Designing a minibinder against a DUF2325 protein

The target is a DUF2325 domain-containing protein from Lactiplantibacillus plantarum.

Target sequence: MQVKRDLKGFDLVGPNDPTGTPRYHYDEILARQLVIHHDDQVLLEQNLRQHRQPYIDKIVSHATTADPITVAAFFVVHYQDTDDTYHIEQDYNGTTLSSLNPAMNDVTFTSQEAQYQRISNGQLVDLAWYKERPEKVVIRYVHHSSSQPTSNKAAKPAKKATVHTTTVPVTLRTLDFDLHEKTVAIVMGDVGTRRTQITQLIDEHNGHTLLIDAFKHSNSTNFYYRQIGQADLVVMIQNQNKHATSKTLNKAVKHYGIKMTIADGGGLQQIERAVYRGIADLPAYESGNPISYPRINDASQ

Starting binder: SFQEMLEDVVEDLEDLVEEMERKGDYDEDDLERMEDKLFDLEQLRHLAKKNGFSEEQKEIIEELIEEYEEMYEEFEEELERR

Backbone model:
Amino acid sequence: MQVKRDLKGFDLVGPNDPTGTPRYHYDEILARQLVIHHDDQVLLEQNLRQHRQPYIDKIVSHATTADPITVAAFFVVHYQDTDDTYHIEQDYNGTTLSSLNPAMNDVTFTSQEAQYQRISNGQLVDLAWYKERPEKVVIRYVHHSSSQPTSNKAAKPAKKATVHTTTVPVTLRTLDFDLHEKTVAIVMGDVGTRRTQITQLIDEHNGHTLLIDAFKHSNSTNFYYRQIGQADLVVMIQNQNKHATSKTLNKAVKHYGIKMTIADGGGLQQIERAVYRGIADLPAYESGNPISYPRINDASQ
Amino acid sequence: SFQEMLEDVVEDLEDLVEEMERKGDYDEDDLERMEDKLFDLEQLRHLAKKNGFSEEQKEIIEELIEEYEEMYEEFEEELERR
């Protein structure tokens, strides 16, 4: 199957298909993971689930065809309170859209469009347009970290720590705050793989960790009430909890009057930011809320 | 990297679920967006199998798929009751 890149992913077309009649469409995230270029050839595996599009196994060959699309990476979203609109004019270094695009200097969209695409003030995005149609700019990809380009995508690389030769004392904290011996309940489904790191992170903030396995106790209302009653703060990991667990947690924290915050994922920096929001009485969710964090700066070096 | 992409897909799914729960009046377009992201997660599971990832890593992805499929079914049933 041949790849046809578009502004937000790609289509797959067969050798006998009519021009402009794609068989399957795949998201930009998959193009990024597989490093897919326009006109590449890919191998498919049939999906065993009924009426599902096939999986991509691998790239069979790379085309040398010129890319018809220009990408402007890491542009900054700015929210304008006065008219409730969002604007994208420059990247995080100050490079302007007009310096890269002969037809556009600003991408403007409504708060409704921002909500639909889950875009907030200060987020980084990739813009894309066809070289022959520069007046039609789209948001190709939304980076979920708003602090830096790509290199800090997650709180951490899932890398086997090499302890036996370089016991580097890894300081996990990146924020300057103190928990004053508070107990933080962290509700997540992947407790065993991160217990040591999460405990260390909370210890570095002078707190105590209560790890709660959401998958082990998904149906136990009494368990969650008993555990939550021991905490001063609850952090729920959004992507690692069942829907029923989230409902039970909301009831339990309301019952005890305990602050709950939501980490957008299981990364250590995401957890750290959620813990900070909890003790600083900030919004439970990070998304859609411009929040200034007390970062530990090394720039004095 | 594969881990960064897994985290991005999961963050997208969590944001969709959070939005749908907070709104309460989600529609078929919201379900379609969630279904598309579920496929991205299934595609990652496929790549993990092909590239010989550890059983632990493959199990984590499988558990995530099962969790979000359950949520999708709950949202779909609720929409049908309207």
């Amino acid at each position: 199957m041949q790849v046809k890149r578009d502004l937000k992913g790609f289509d797959l077309v067969g050798p006998n298909d009519p021009t402009g009649t794609p068989r399957y469409h795949y998201d930009e995230i998959l193009a990024r993971q597989l490093v897919i270029h326009h006109d590449d050839q890919v191998l498919l595996e049939q999906n065993l689930r009924q009426h599902r599009q096939p999986y991509i196994d691998k790239i069979v060959s790379h085309a040398t065809t010129a890319d018809p699309i220009t990408v402007a990476a890491f542009f900054v979203v700015h929210y304008q309170d006065t008219d409730d609109t969002y604007h994208i004019e420059q990247d995080y270094n100050g490079t302007t859209l007009s310096s890269l695009n002969p037809a556009m200097n600003d991408v403007t969209f409504t708060s409704q469009e921002a909500q639909y695409q889950r875009i907030s003030n200060g987020q980084l995005v990739d813009l894309a347009w066809y070289k022959e149609r520069p007046e039609k700019v789209v948001i190709r990809y939304v980076h979920h970290s708003s602090s830096q380009p790509t290199s800090n995508k997650a709180a951490k690389p899932a890398k086997k720590a090499t302890v036996h030769t370089t016991t580097v004392p890894v300081t996990l904290r990146t924020l300057d705050f103190d928990l004053h011996e508070k107990t933080v309940a962290i509700v997540m489904g992947d407790v065993g793989t991160r217990r040591t790191q999460i405990t260390q992170l909370i210890d570095e903030h002078n707190g105590h960790t209560l790890l709660i396995d959401a998958f082990k106790h998904s149906n136990s209302t009494n368990f969650y009430y008993r555990q939550i009653g021991q905490a001063d703060l609850v952090v729920m990991i959004q992507n690692q909890n069942k829907h029923a667990t989230s409902k039970t947690l909301n009831k339990a924290v309301k019952h005890y009057g305990i602050k709950m915050t939501i980490a957008d994922g299981g990364g250590l920096q995401q957890i750290e930011r959620a813990v900070y929001r909890g003790i600083a009485d900030l919004p439970a969710y990070e998304s859609g809320n411009p929040i200034s964090y007390p970062r530990i700066n090394d720039a004095s070096q | 990297s594969f881990q960064e992409m897994l985290e991005d897909v999961v963050e997208d799914l969590e944001d969709l679920v959070e939005e749908m729960e907070r709104k309460g009046d989600y529609d078929e377009d919201d379900l379609e967006r969630m279904e598309d992201k579920l496929f991205d997660l299934e595609q990652l599971r496929h790549l993990a199998k092909k590239n010989g990832f550890s059983e632990e890593q493959k199990e984590i992805i499988e558990e995530l798929i099962e969790e979000y499929e359950e949520m999708y079914e709950e949202f779909e049933e609720e929409l049908e009751r309207r």

All structures and binding outcomes here are computed predictions, and none has been measured.

1. What do the binder replacements D40F and E56Y do? Prediction: they weaken binding greatly, so the starting design stays. D40, in the binder's second helix, lies against the target's D27 and I29, while E56 in the third helix has no lasting contact. Phenylalanine removes a pairing of like charges with D27 but may be too bulky here. The candidate cannot be placed reliably on the target, so that remains a guess.

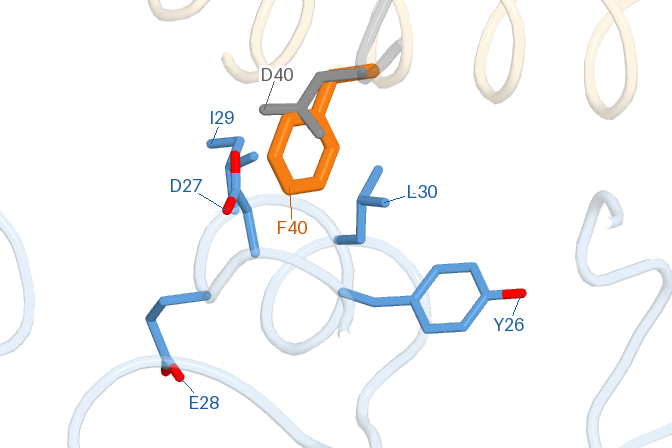
D40F near the target's D27, I29 and L30, with the old side chain in gray, the new one in orange and target residues in blue. These views use one predicted model apiece and draw its polar contacts as dashes; the text follows the consensus of the predictions, so the two can differ.

2. How does the binder respond to E11Y and E42V? Prediction: the complex is strongly destabilized, and both are dropped. E11, in the first helix, rests against the target's H144. E42 forms a salt bridge with the target's R49 and a hydrogen bond to its Y55. Valine can make neither bond, a plausible cost, though no dependable placement emerges to confirm it.

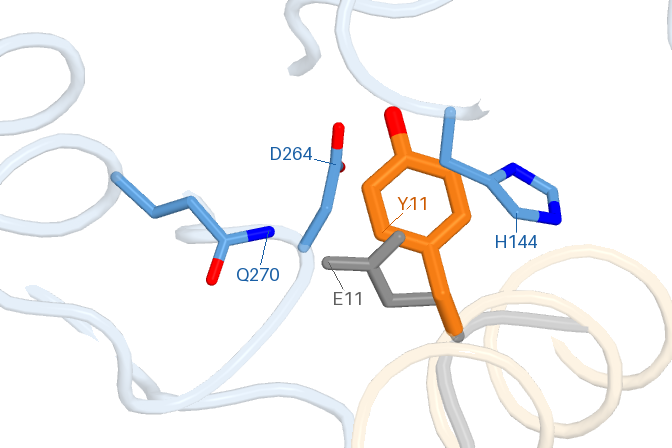
E11Y with the target's H144, D264 and Q270.

3. What about V9L with H46D? Prediction: the effect is strongly negative, and the starting design stands. V9 touches the target's I29, while H46 sits against its E45 and Y55 and hydrogen-bonds to its D57. The new arrangement is uncertain, but an aspartate near two target acids would probably be repelled. The larger leucine could also crowd I29.

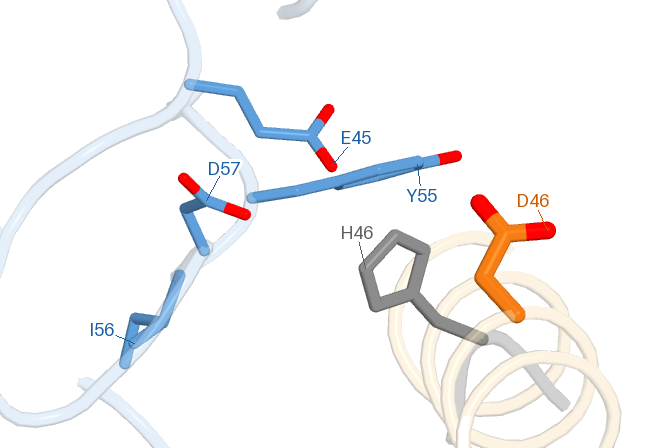
H46D beside the target's E45, Y55 and D57.

4. What happens with E19Y and H46Y? Prediction: binding strengthens, making this the best design so far. Y46 keeps the histidine's contacts and hydrogen bond, and now also leans against the target's D57. A ring tipped with a hydroxyl seems well suited to this aromatic and acidic patch. Position 19 goes from grazing the target's Q115 to grazing Y116 and R118 as well. As the binder resettles, its K50 gains a hydrogen bond to the D57 backbone but loses a salt bridge to the target's E45, and its E42 loses the hydrogen bond to Y55. Either tyrosine could be responsible for the gain.

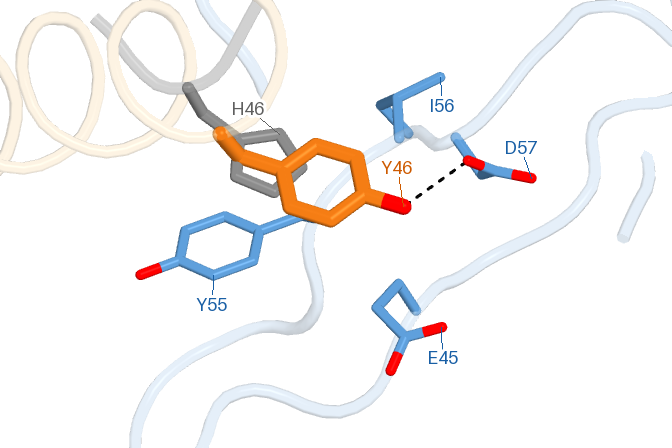
H46Y with the target's E45, Y55, I56 and D57.

5. Do E4T and E21F make a difference? Prediction: binding is essentially unchanged, and neither is kept. Both sit in the first helix. Threonine gives up E4's faint contact with the target's S146, and position 21 has no consistent partner before or after, so little seems to be at stake.

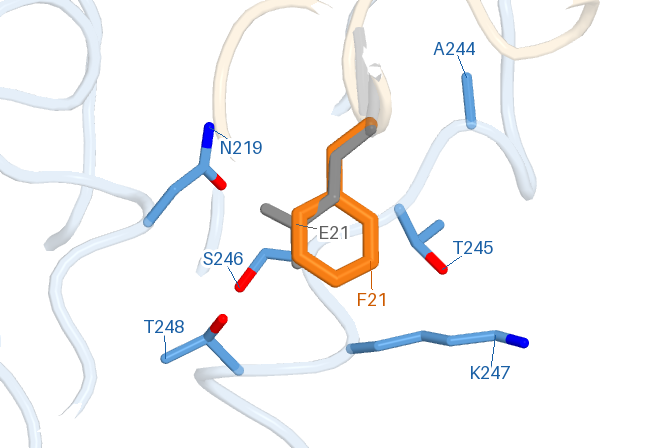
E21F with the target's N219 and residues A244 to T248.

6. Where do L16R and L44F lead? Prediction: they stabilize the complex, and both carry forward. L16 only brushes the target's R118, whereas R16 lies along the target's Y116 and hydrogen-bonds to its backbone, taking over from the binder's R33. Arginine's length and hydrogen-bond donors suit that job. The binder also moves, and its E18 gains a salt bridge with R118. Position 44 merely skims the target's Q33 either way, so the contacts point to R16, although it is not tested alone.

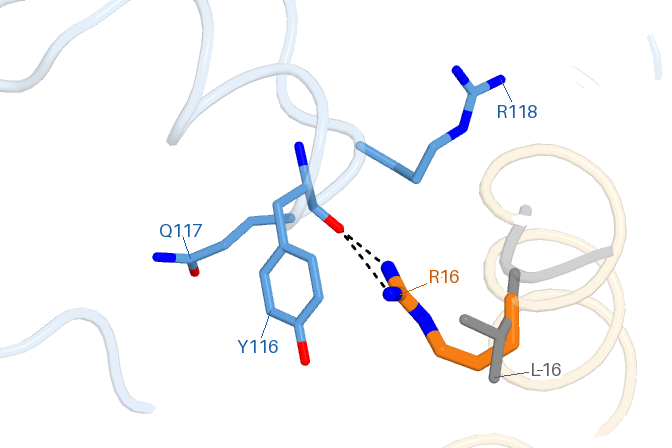
L16R next to the target's Y116, Q117 and R118.

7. What is the effect of R22E and Y26F? Prediction: it is positive, and this candidate becomes the best design so far. R22 holds a positive charge near the target's R118. Glutamate turns that repulsion into a salt bridge and adds a hydrogen bond to the target's Q115. The binder's residue 26, in a loop, makes no regular contact as tyrosine or phenylalanine, so the charge reversal is the likelier cause.

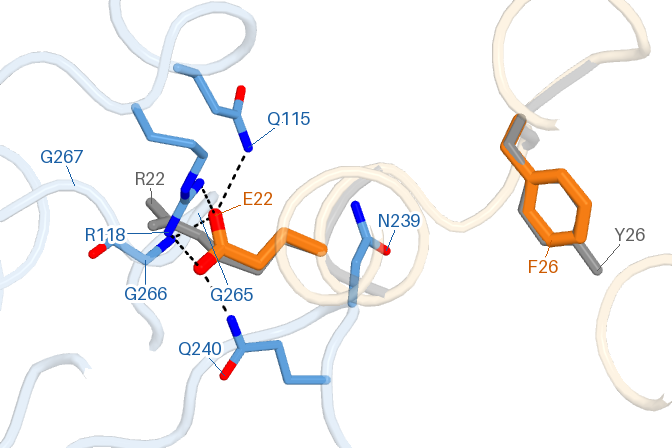
R22E and Y26F, with target residues including Q115, R118 and N239.

8. How do D15N and Q43N fare? Prediction: they weaken binding and are set aside. N15 stays against the target's R118, as D15 does. Q43 nestles among the target's L30, Y55 and I56 and hydrogen-bonds to the I56 backbone. The shorter asparagine keeps that bond but otherwise loses touch with I56. The binder's E22 and E42 also lose their respective bonds to the target's Q115 and R49, suggesting a looser fit overall.

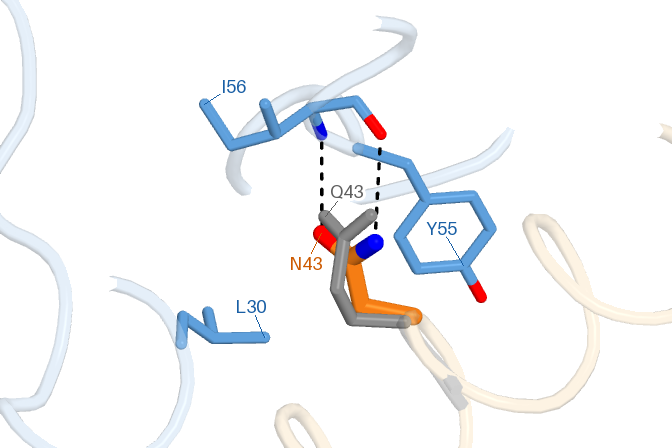
Q43N among the target's L30, Y55 and I56.

9. What if D15N is paired with D8E? Prediction: there is no appreciable change, so the best design so far stays. E8 trades the aspartate's hydrogen bond to the target's S146 for glancing contacts with its I29, Q33, Y141 and S147. N15 again touches the target's R118. Since D15N is tolerated here, Q43N becomes the main suspect in candidate 8.

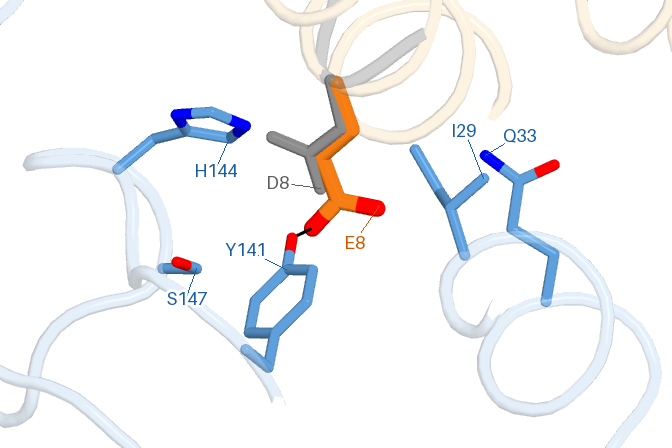
D8E with the target's I29, Q33, Y141, H144 and S147.

10. And if F39E accompanies Q43N? Prediction: binding weakens sharply, and neither is retained. The binder's F39 is cradled by the target's Y26, L30, Q53 and Y55. Glutamate abandons that largely hydrophobic patch for a salt bridge with the target's R52, while the binder's E42 loses its own bridge to R52. N43 now loses the hydrogen bond to the target's I56 too. The drop is larger than in candidate 8, which suggests that a salt bridge is a poor substitute for the ring.

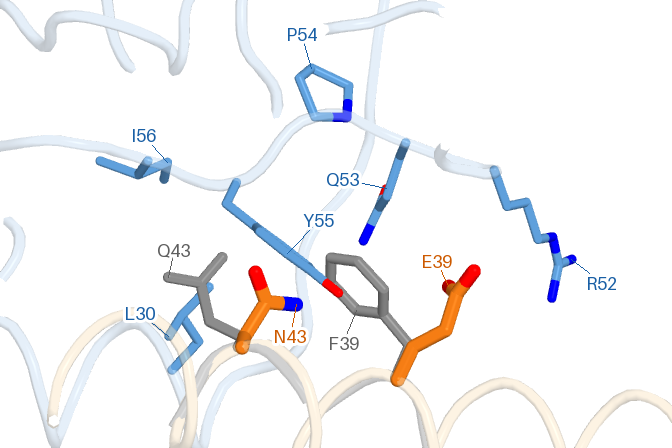
Q43N and F39E with the target's L30 and residues R52 to I56.

11. What comes of D8E with E11D? Prediction: the effect is neutral, and the pair is not adopted. This time E8 exchanges the hydrogen bond to the target's S146 for a salt bridge with its R32. D11 still reaches the target's H144, though the binder's D12 loses its hydrogen bond there. The gains and losses may simply cancel.

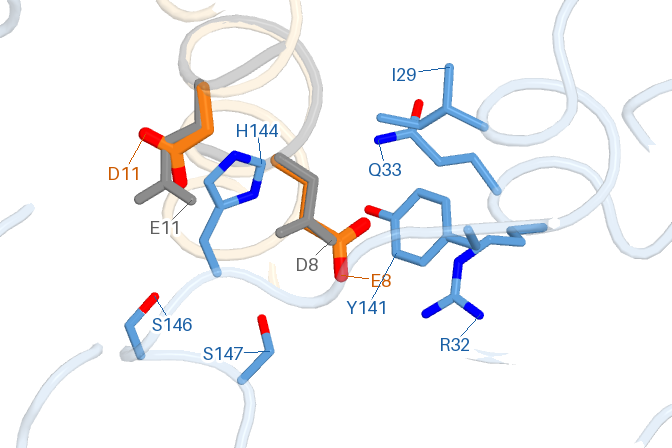
D8E and E11D, with target residues including R32, H144 and S146.

12. How does D8E behave alongside D29E? Prediction: the complex is about as stable as before, and nothing carries forward. E8 gives up the target's S146 for light contact with its I29, Q33 and Y141, and the binder's D12 again loses its bond to the target's H144. The binder's residue 29 has no settled partner in either form. Position 8 appears to accept either acid.

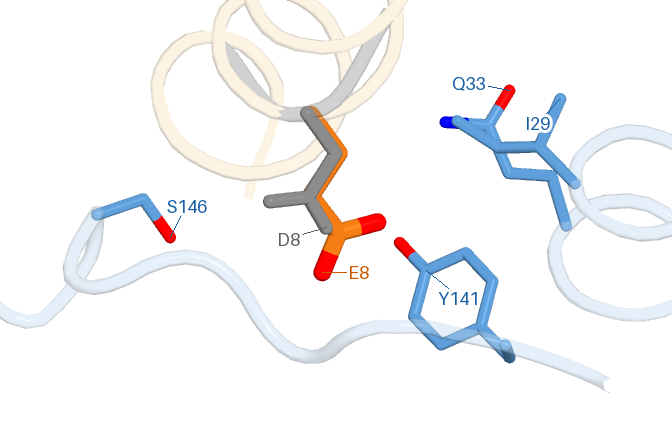
D8E near the target's I29, Q33, Y141 and S146.

13. What follows from E22D and K50E? Prediction: they severely destabilize the complex and are discarded. E22 bonds to the target's Q115 and R118, which a shorter aspartate may struggle to reach. K50 holds the target's D57 through a salt bridge and a backbone hydrogen bond, and glutamate would set acid against acid. Both explanations are tentative, because the candidate has no trustworthy modelled position.

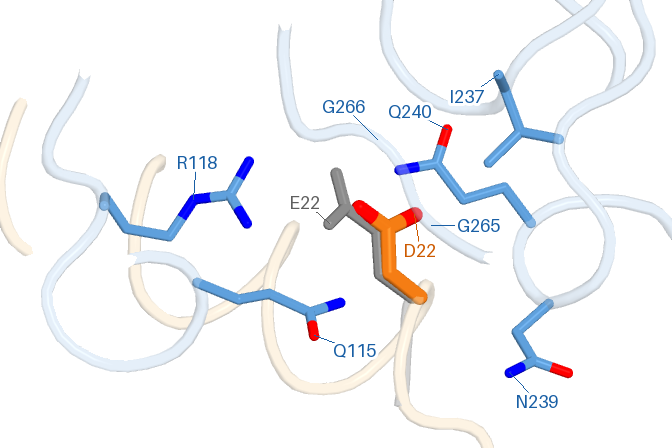
E22D with target residues including Q115, R118 and N239.

14. What do D30F and K37T bring? Prediction: the effect is heavily negative, and the best design so far is kept. Threonine removes K37's salt bridge with the target's D27, and F30 loses the aspartate's slight contact with the target's Y116. The binder shifts, gaining contact with Y116 through its R33 but losing hydrogen bonds to the target's Q33 and H144. K37 may matter partly because it offsets the negative charges of D27 and the binder's nearby D40.

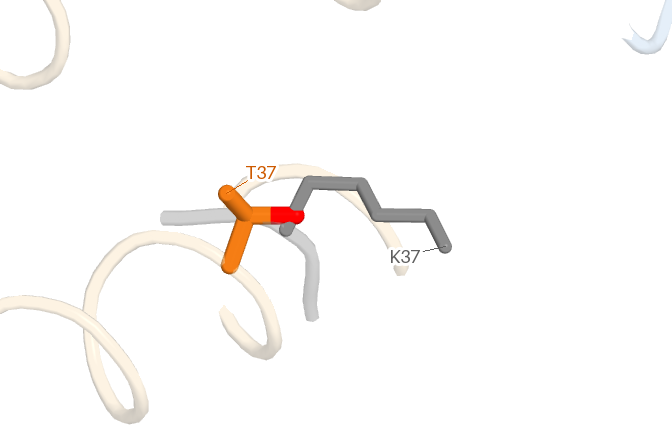
K37T, with no target residue close enough to be drawn.

15. How do R16Y and Y46Q play out? Prediction: binding is much weaker, so both are rejected. Y16 loses the arginine's hold on the target's Y116. Q46 still touches the target's Y55 and hydrogen-bonds to its E45, but lets go of its D57. The binder's Y19 and E22 also part from the target's Q115, and new hydrogen bonds elsewhere apparently do not compensate. With both helices disturbed, the blame cannot be divided.

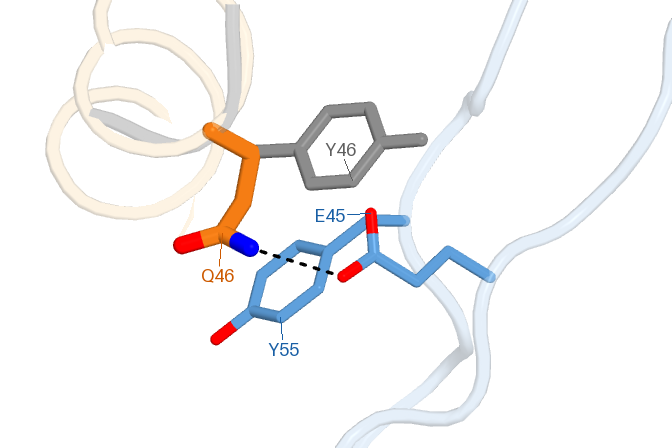
Y46Q beside the target's E45 and Y55.

16. What results from E21D and D40A? Prediction: they destabilize the complex and are left out. D21 loses only a marginal contact with the target's N239. A40 removes the like-charge pairing with the target's D27 and stays against its L30, but no longer reaches D27 or I29. The binder's V9 and L47 also lose touch with the target's I29 and L34, respectively. Aspartate's fit may outweigh its awkward charge, since neither the smaller alanine nor the larger phenylalanine appears in a favored candidate.

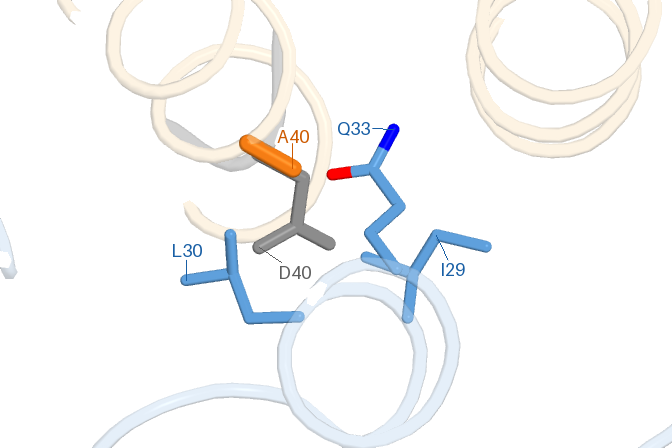
D40A with the target's I29, L30 and Q33.

The best design overall is candidate 7, which carries L16R, E19Y, R22E, Y26F, L44F and H46Y. It is predicted to bind far more strongly than the starting design, and its interface is modelled with confidence.

Final binder: SFQEMLEDVVEDLEDRVEYMEEKGDFDEDDLERMEDKLFDLEQFRYLAKKNGFSEEQKEIIEELIEEYEEMYEEFEEELERR

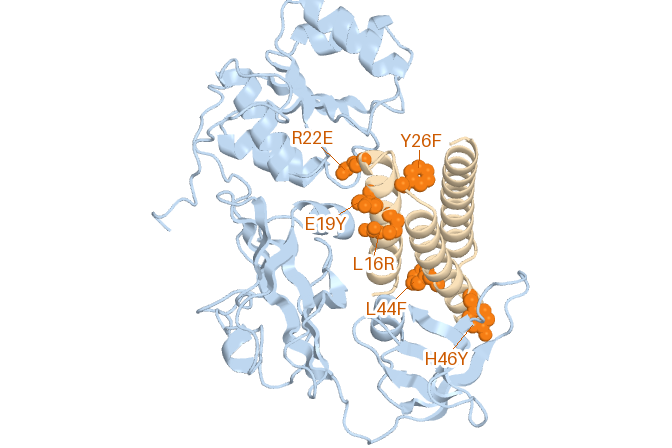
The final complex, with the target in pale blue, the binder in pale orange and side chains that differ from the start as orange spheres.

So what does this target want? Replacements were tested in pairs, so advice on single positions is inferred. Along the binder's first helix, the predictions favor acids at 18 and 22 facing the target's R118, arginine at 16 reaching the backbone of its Y116, and tyrosine at 19 lying against its Q115 and Y116. The binder's M5 and V9 cover the target's Q33 and I29. Positions 8, 11 and 15 appear to tolerate conservative changes.

On the second helix, the predictions favor an aromatic ring at 39 and a full-length glutamine at 43 against the target's L30 and Y55, with leucine at 47 meeting its L34. Position 46 does best with tyrosine, whose ring can also hydrogen-bond to the target's D57. Complementary charges surround this core: lysines at 37 and 50 for the target's D27 and D57, and glutamates at 35, 42 and, on the third helix, 69 for its R49 and R52.

The predictions argue against acids at binder positions 39, 46 and 50, a positive charge at 22, a shorter side chain at 43, and removing the charges at 37 or 42. They also counsel caution at 40, where eliminating an apparent charge clash never comes with a predicted gain.